The target is a Nitrospirota protein containing a desulfoferrodoxin ferrous iron-binding domain. Its binding site combines short strands with neighbouring loops, offering charged side chains, hydrophobic patches and exposed backbone.

Target sequence: MNRLSSRESPSALEQKHVPAIKAPDTVQAGAWFDVRINVGFMQEHPSTPEHWITKIKLLIDGSEAAESEFKKGGITSSNTVLSIKLASNARLEAIEHCNLHGTWISDPVDIKVT

The binder is a nanobody, numbered sequentially along its chain, that meets the site mostly through its CDR3 loop.

Starting sequence: QVQLVESGGGLVQAGGSLRLSCAASGRTLSRYTMGWFRQAPGKEREFVAAIERKDGSTYYADSVKGRFTISRDNAKNTVYLQMNSLKPEDTAVYYCAAAPYNLTGYTEEDFDYWGQGTQVTVSS

In silico complex, binder last:
Amino acid sequence: MNRLSSRESPSALEQKHVPAIKAPDTVQAGAWFDVRINVGFMQEHPSTPEHWITKIKLLIDGSEAAESEFKKGGITSSNTVLSIKLASNARLEAIEHCNLHGTWISDPVDIKVT
Amino acid sequence: QVQLVESGGGLVQAGGSLRLSCAASGRTLSRYTMGWFRQAPGKEREFVAAIERKDGSTYYADSVKGRFTISRDNAKNTVYLQMNSLKPEDTAVYYCAAAPYNLTGYTEEDFDYWGQGTQVTVSS
């Protein structure tokens, strides 16, 4: 599994493949909120019939919680929004699979629950 | 909510410098990750620079690294983009953007609030 080696000097491959997470810093316990995941964190990944992001997974405290599968390259985009709720503080990570460039994991995002 | 207004654009010769300003109103900028994007005619809007709200860390697109510097002045509620060694390829409308979210990415979709843009034209 591939990950960002340096946020200050990412390779072109890392810029297009490392997923980015957008989520609130703090959420209320039991309240629904959105987590947006885009591939990649500095440049959008292409989508063609031959080369696309086939899936995006959300991890909560290291466990897979939700998945978006993209079955048709060139038609589906390299992003998703997943609605979740949390009972306590959690660490979010996103995993994506590119059919040509393998599996990539994001840097973590910590969510405070109040 | 927060309103962003860019200024400082104009016409400059290649090799010159410009400083863009992004003044905010309605909200205090210290709680926002701030970014600069640009859009040349016929191209998509692209990331230029960002400064994180949390620790003030800065990040740059490869095409501007070493030439552009993003900074903020929280007392003036303003973000700056110092652009040095300008090239004709830097010609674009420059946009200031803000996000009050926990971010790990710097694409257009990560930012929620946008200014109207200021034109920068670099002549050869």

All structures and binding effects here are computed predictions, and none was measured in a lab. Each mutant is compared with the template, the best design up to that point.

## Position 102

If N102W were the only difference from the template, would predicted binding stay the same? No, it would decrease. In CDR3, Asn102 hydrogen-bonds with target Asp25 and the backbone of target Asp110. Tryptophan only grazes both, suggesting that this polar spot suits a compact side chain.

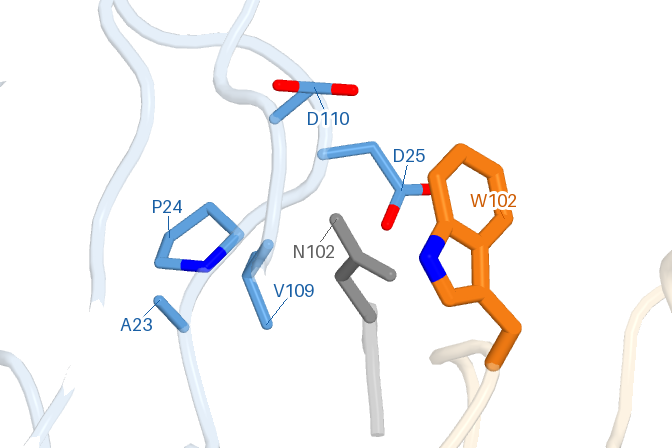
N102W near target Asp25 and Asp110, with the old side chain gray, the new one orange and target residues blue. The close-ups each come from a single predicted structure, whose polar contacts are dashed; some don't hold up in repeat predictions, and the text doesn't count them.

## Position 104

Would the CDR3 mutant T104L bind better or worse? Neither; it is predicted to bind about the same. Leucine gives up threonine's hydrogen bonds to the target's Ile21 backbone but packs against Ala20, Ile21, Asp107 and Val109, which may compensate. The template keeps threonine.

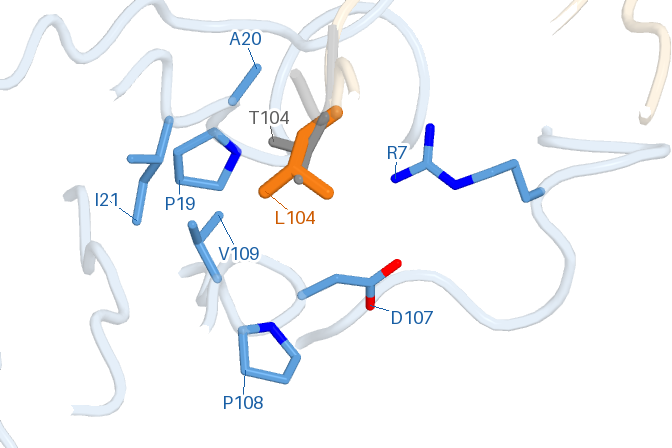
T104L among target Ala20, Ile21, Asp107 and Val109.

## Position 112

Does D112F make the binder less sticky? Yes, far less in the prediction. Asp112 in CDR3 forms a salt bridge with target Lys22, which phenylalanine cannot do. The mutant has no reliable docking arrangement, so lost charge and added bulk both remain possible causes.

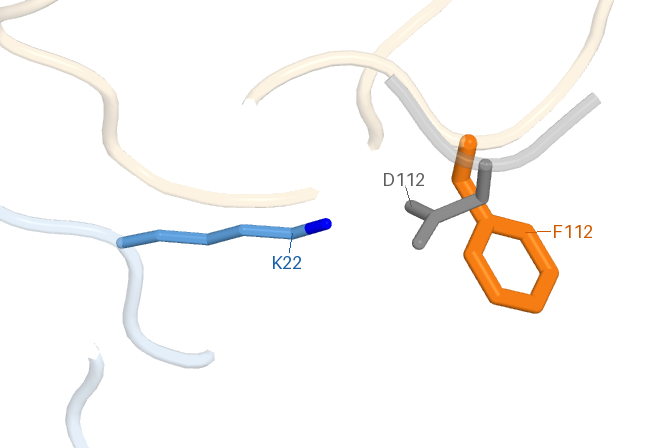
D112F beside target Lys22.

## Position 107

How does T107Y affect the computed favourability of binding? It goes down. Threonine at this CDR3 position rests on target Met42, whereas tyrosine reaches Asn38 and Gly40, hydrogen-bonding to the latter's backbone. Other contacts shift, and binder Asp112 loses its salt bridge, so the ring may displace the loop.

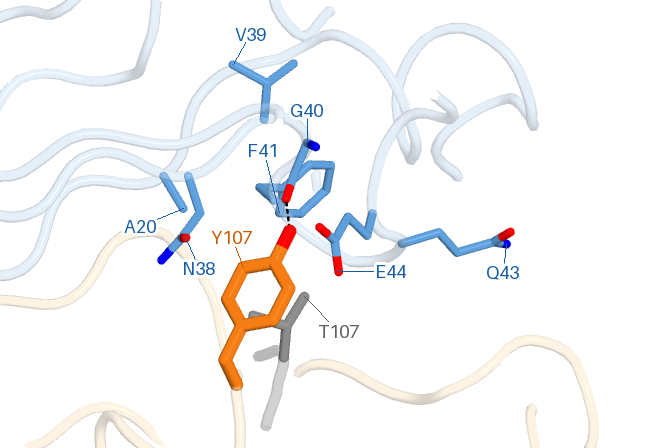
T107Y near target Asn38 and Gly40.

## Position 111

What does F111N do to predicted affinity? It falls sharply. Phe111 only brushes target Lys22, yet the mutant cannot be placed with confidence. Contacts don't explain this; perhaps the ring supports CDR3 from within.

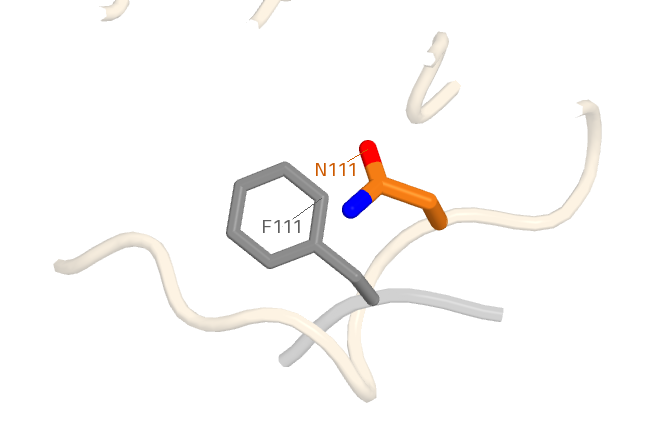
F111N, with no target residue close enough to draw.

## Position 101

Does Y101R raise, lower or preserve predicted binding? It raises it, and this mutant becomes the template. In CDR3, tyrosine lies across target Lys22, Ala23 and Pro24. Arginine still packs against Lys22 but brings a like charge close to it, so the contacts leave the gain unexplained.

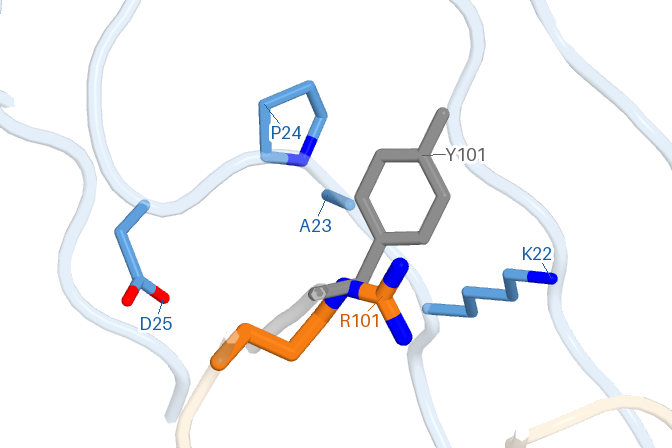
Y101R beside target Lys22, Ala23 and Pro24.

## Positions 107 and 112

With T107F and D112E together in CDR3, would predicted binding stay the same? No, it would drop steeply, with no dependable pose. In this template, Thr107 rests on target Met42 and Asp112 only skims target Lys22. Another ring at 107 is suspect, but the changes cannot be separated.

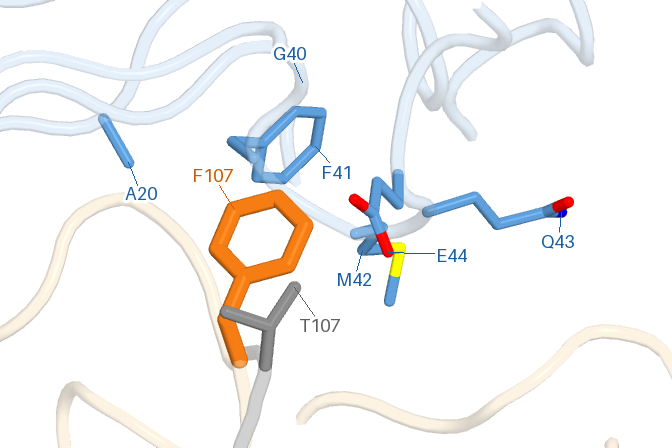
T107F near target Phe41 and Met42, with the mutant laid onto the template's pose.

## Position 106

Would Y106W bind better or worse? About the same, by prediction, so tyrosine stays. Both rings pack against target Phe41, and both keep CDR3's backbone hydrogen bond to it. Tryptophan also reaches target Met42, to no evident benefit.

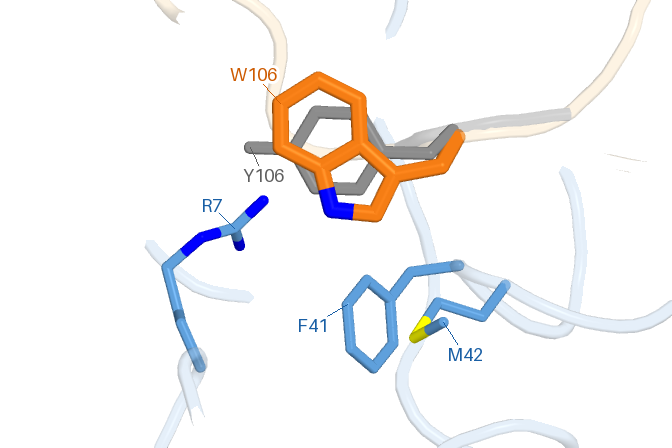
Y106W beside target Phe41 and Met42.

## Positions 99 and 103

Do A99D and L103M together make the binder less sticky? No, it is predicted to be stickier, and both join the template. Neither CDR3 position touched the target consistently in the outgoing template. Now Asp99 forms a salt bridge with target Lys22, Met103 packs against that lysine, and binder Asn102 gains a backbone hydrogen bond with target Ala23. Lysine's charged tip and greasy stem plausibly suit this pair, though neither change can take the credit alone.

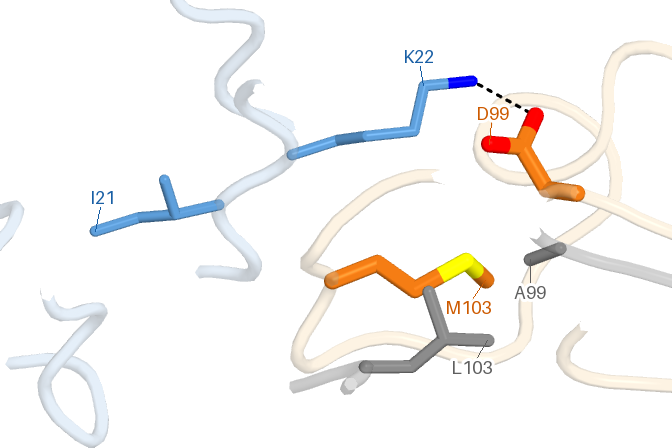
A99D and L103M near target Ile21 and Lys22.

## Position 110

How does D110Y affect the computed favourability of binding? It goes down. The binder's CDR3 Asp110 hydrogen-bonds with target Asn38 and, through its backbone, Lys22. Tyrosine retains links to both and adds packing on Ala20 and Arg36. Extra contact doesn't help here, possibly because a negative charge near Lys22 and Arg36 is lost.

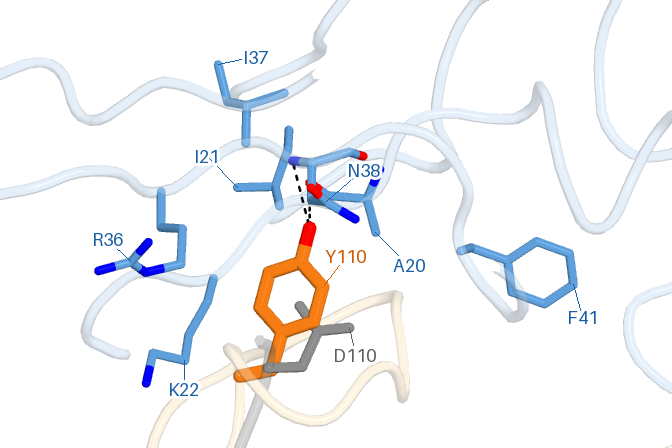
D110Y among target Ala20, Lys22, Arg36 and Asn38.

## Back to 104

What does T104I do to predicted affinity? It plunges, and the binder finds no convincing placement. Isoleucine lacks threonine's hydroxyl for bonding to the target's Ile21 backbone, but so does the tolerated leucine. Shape may be the reason, since isoleucine carries its extra bulk on a branch next to the backbone.

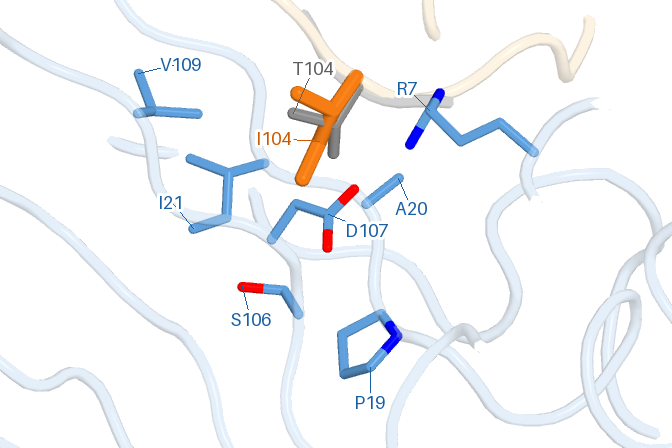
T104I near target Ala20, Ile21 and Val109.

## Positions 53 and 106

Do R53E and Y106D together raise, lower or preserve predicted binding? They lower it greatly, leaving the pose uncertain. The first replaces CDR2's salt bridge partner for target Asp25 with a like charge. The second removes the CDR3 ring that packs against target Phe41. Either could be responsible.

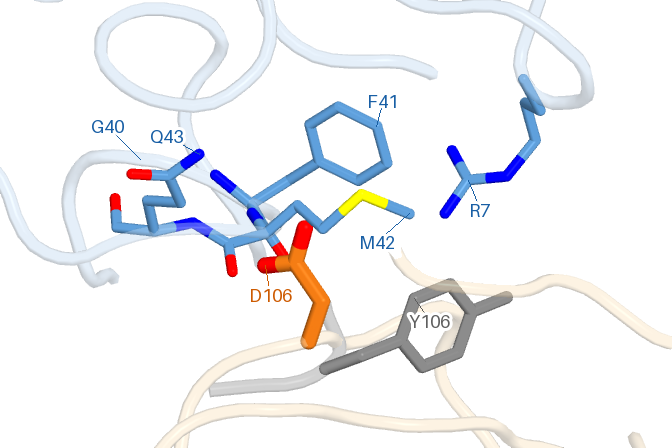
Y106D near target Arg7 and Phe41, with the mutant laid onto the template's pose.

## Position 105

If G105N were the only difference, would predicted binding hold? No, it would fall a long way, with no trustworthy pose. Gly105 in CDR3 lightly touches target Arg7, Ala20 and Phe41. There may be no room for a side chain, or the loop may need glycine's flexibility.

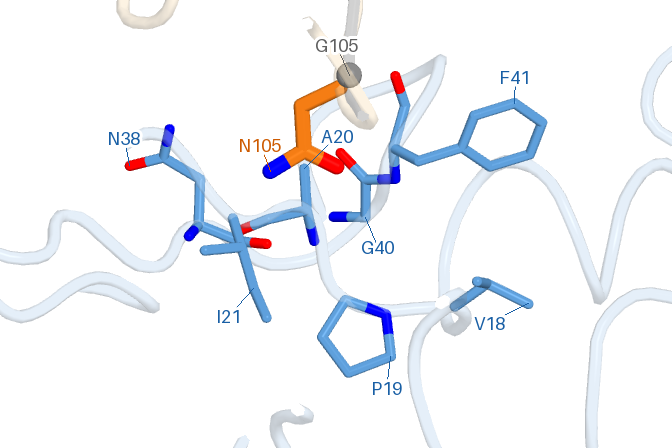
G105N near target Ala20 and Phe41, with the mutant laid onto the template's pose.

## Position 100

Would P100D bind better or worse? Better, according to the prediction, and it becomes the template. Proline and aspartate alike make only glancing contact with target Asp25, but binder Asn102 now packs against it. Removing proline's rigid ring may let CDR3 settle differently.

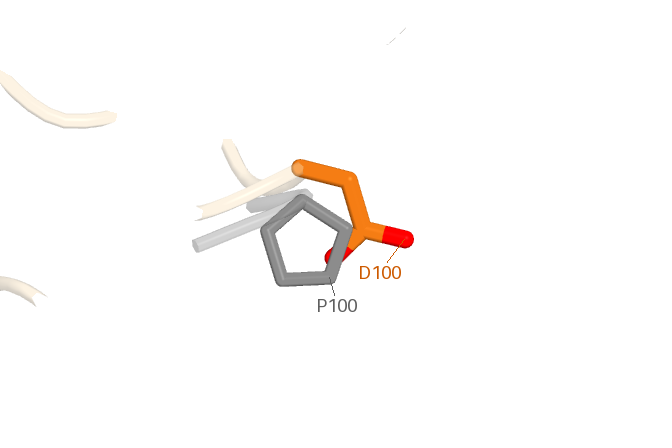
P100D, with no target residue close enough to draw.

## Position 109

Does E109T make the binder less sticky? No, its predicted grip is about equal, so glutamate stays. The change removes a CDR3 negative charge near target Glu44 and adds packing on target Asn38. However, binder Asp110 loses its hydrogen bond to Asn38, perhaps cancelling any gain.

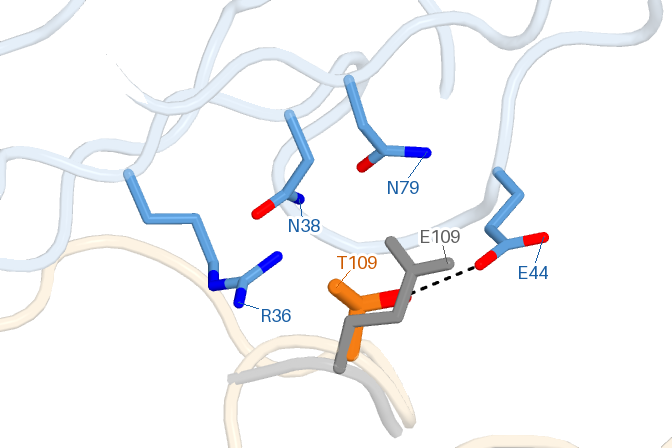
E109T near target Asn38 and Glu44.

## Back to 101

How does R101W affect the computed favourability of binding? It is essentially unaffected, and arginine stays. Tryptophan keeps the packing on target Lys22 and Ala23 and adds Pro24, while binder Asp112 gains a salt bridge with target Arg36. A positive charge at 101 therefore seems dispensable.

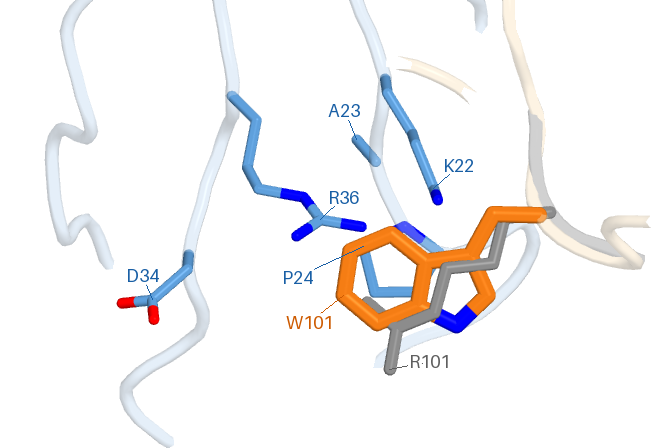
R101W beside target Lys22, Ala23 and Pro24.

## Positions 105 and 111

What do G105A and F111Y together do to predicted affinity? It drops heavily, and no credible pose emerges. Gly105 only brushes target Ala20 and Phe41, as Phe111 does Lys22. Even an added methyl or hydroxyl may disturb CDR3's shape, though the pair doesn't show which matters.

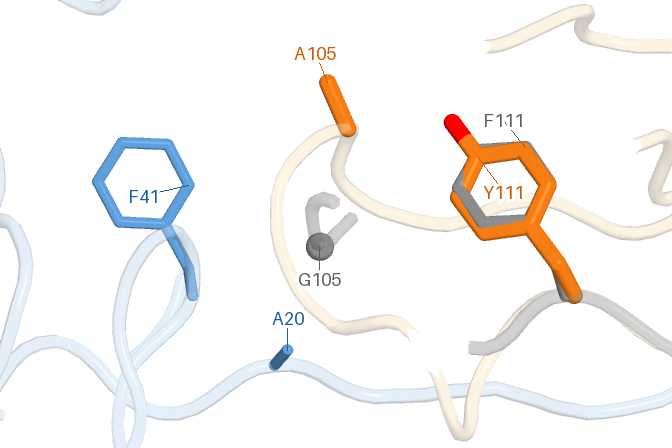
G105A and F111Y with target Ala20 and Phe41, the mutant laid onto the template's pose.

## Position 104 again

Does T104S raise, lower or preserve predicted binding? It lowers it. Serine keeps threonine's hydrogen bonds with target Arg7 and Ile21, but lacks its methyl group. Taken with leucine and isoleucine, this suggests a spot that needs some nonpolar filling of the proper shape.

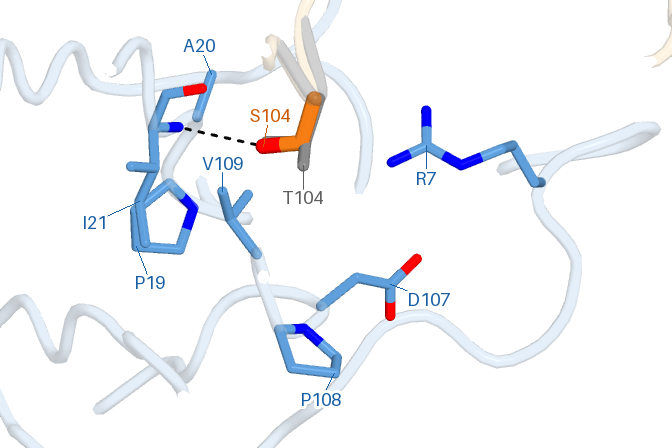
T104S near target Arg7, Ile21 and Val109.

## What this target wants

The best design carries A99D, P100D, Y101R and L103M. It is predicted to bind far better than the starting nanobody, with a confidently modelled interface.

Final sequence: QVQLVESGGGLVQAGGSLRLSCAASGRTLSRYTMGWFRQAPGKEREFVAAIERKDGSTYYADSVKGRFTISRDNAKNTVYLQMNSLKPEDTAVYYCAADDRNMTGYTEEDFDYWGQGTQVTVSS

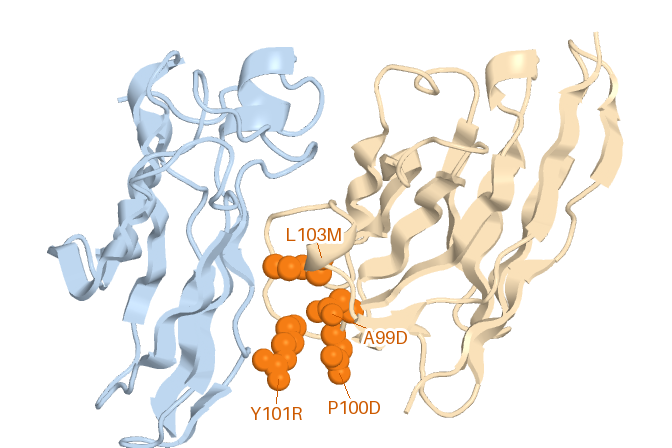
The final complex, with the target pale blue, the binder pale orange and the changed side chains as orange spheres.

The predictions favor surrounding target Lys22 with acidic side chains at binder positions 99 and 112, and long ones that pack against it at 101 and 103. They also favor aspartate over proline at 100.

The binder's CDR3 backbone pairs with target Ile21, Ala23 and Phe41. Along this stretch, the modelled preferences are for compact, polar Asn102, threonine or leucine at 104, and tyrosine or tryptophan at 106. Outside CDR3, binder Arg53 pairs with target Asp25, Tyr59 packs against target Arg7 and Glu8, and Phe47 rests on target Met42, though none is tested alone.

In the binder, the predictions argue against large rings at 102, 107, 110 and 112, and against serine or isoleucine at 104. They also favor leaving Gly105 and Phe111 alone, even though both make so little contact with the target.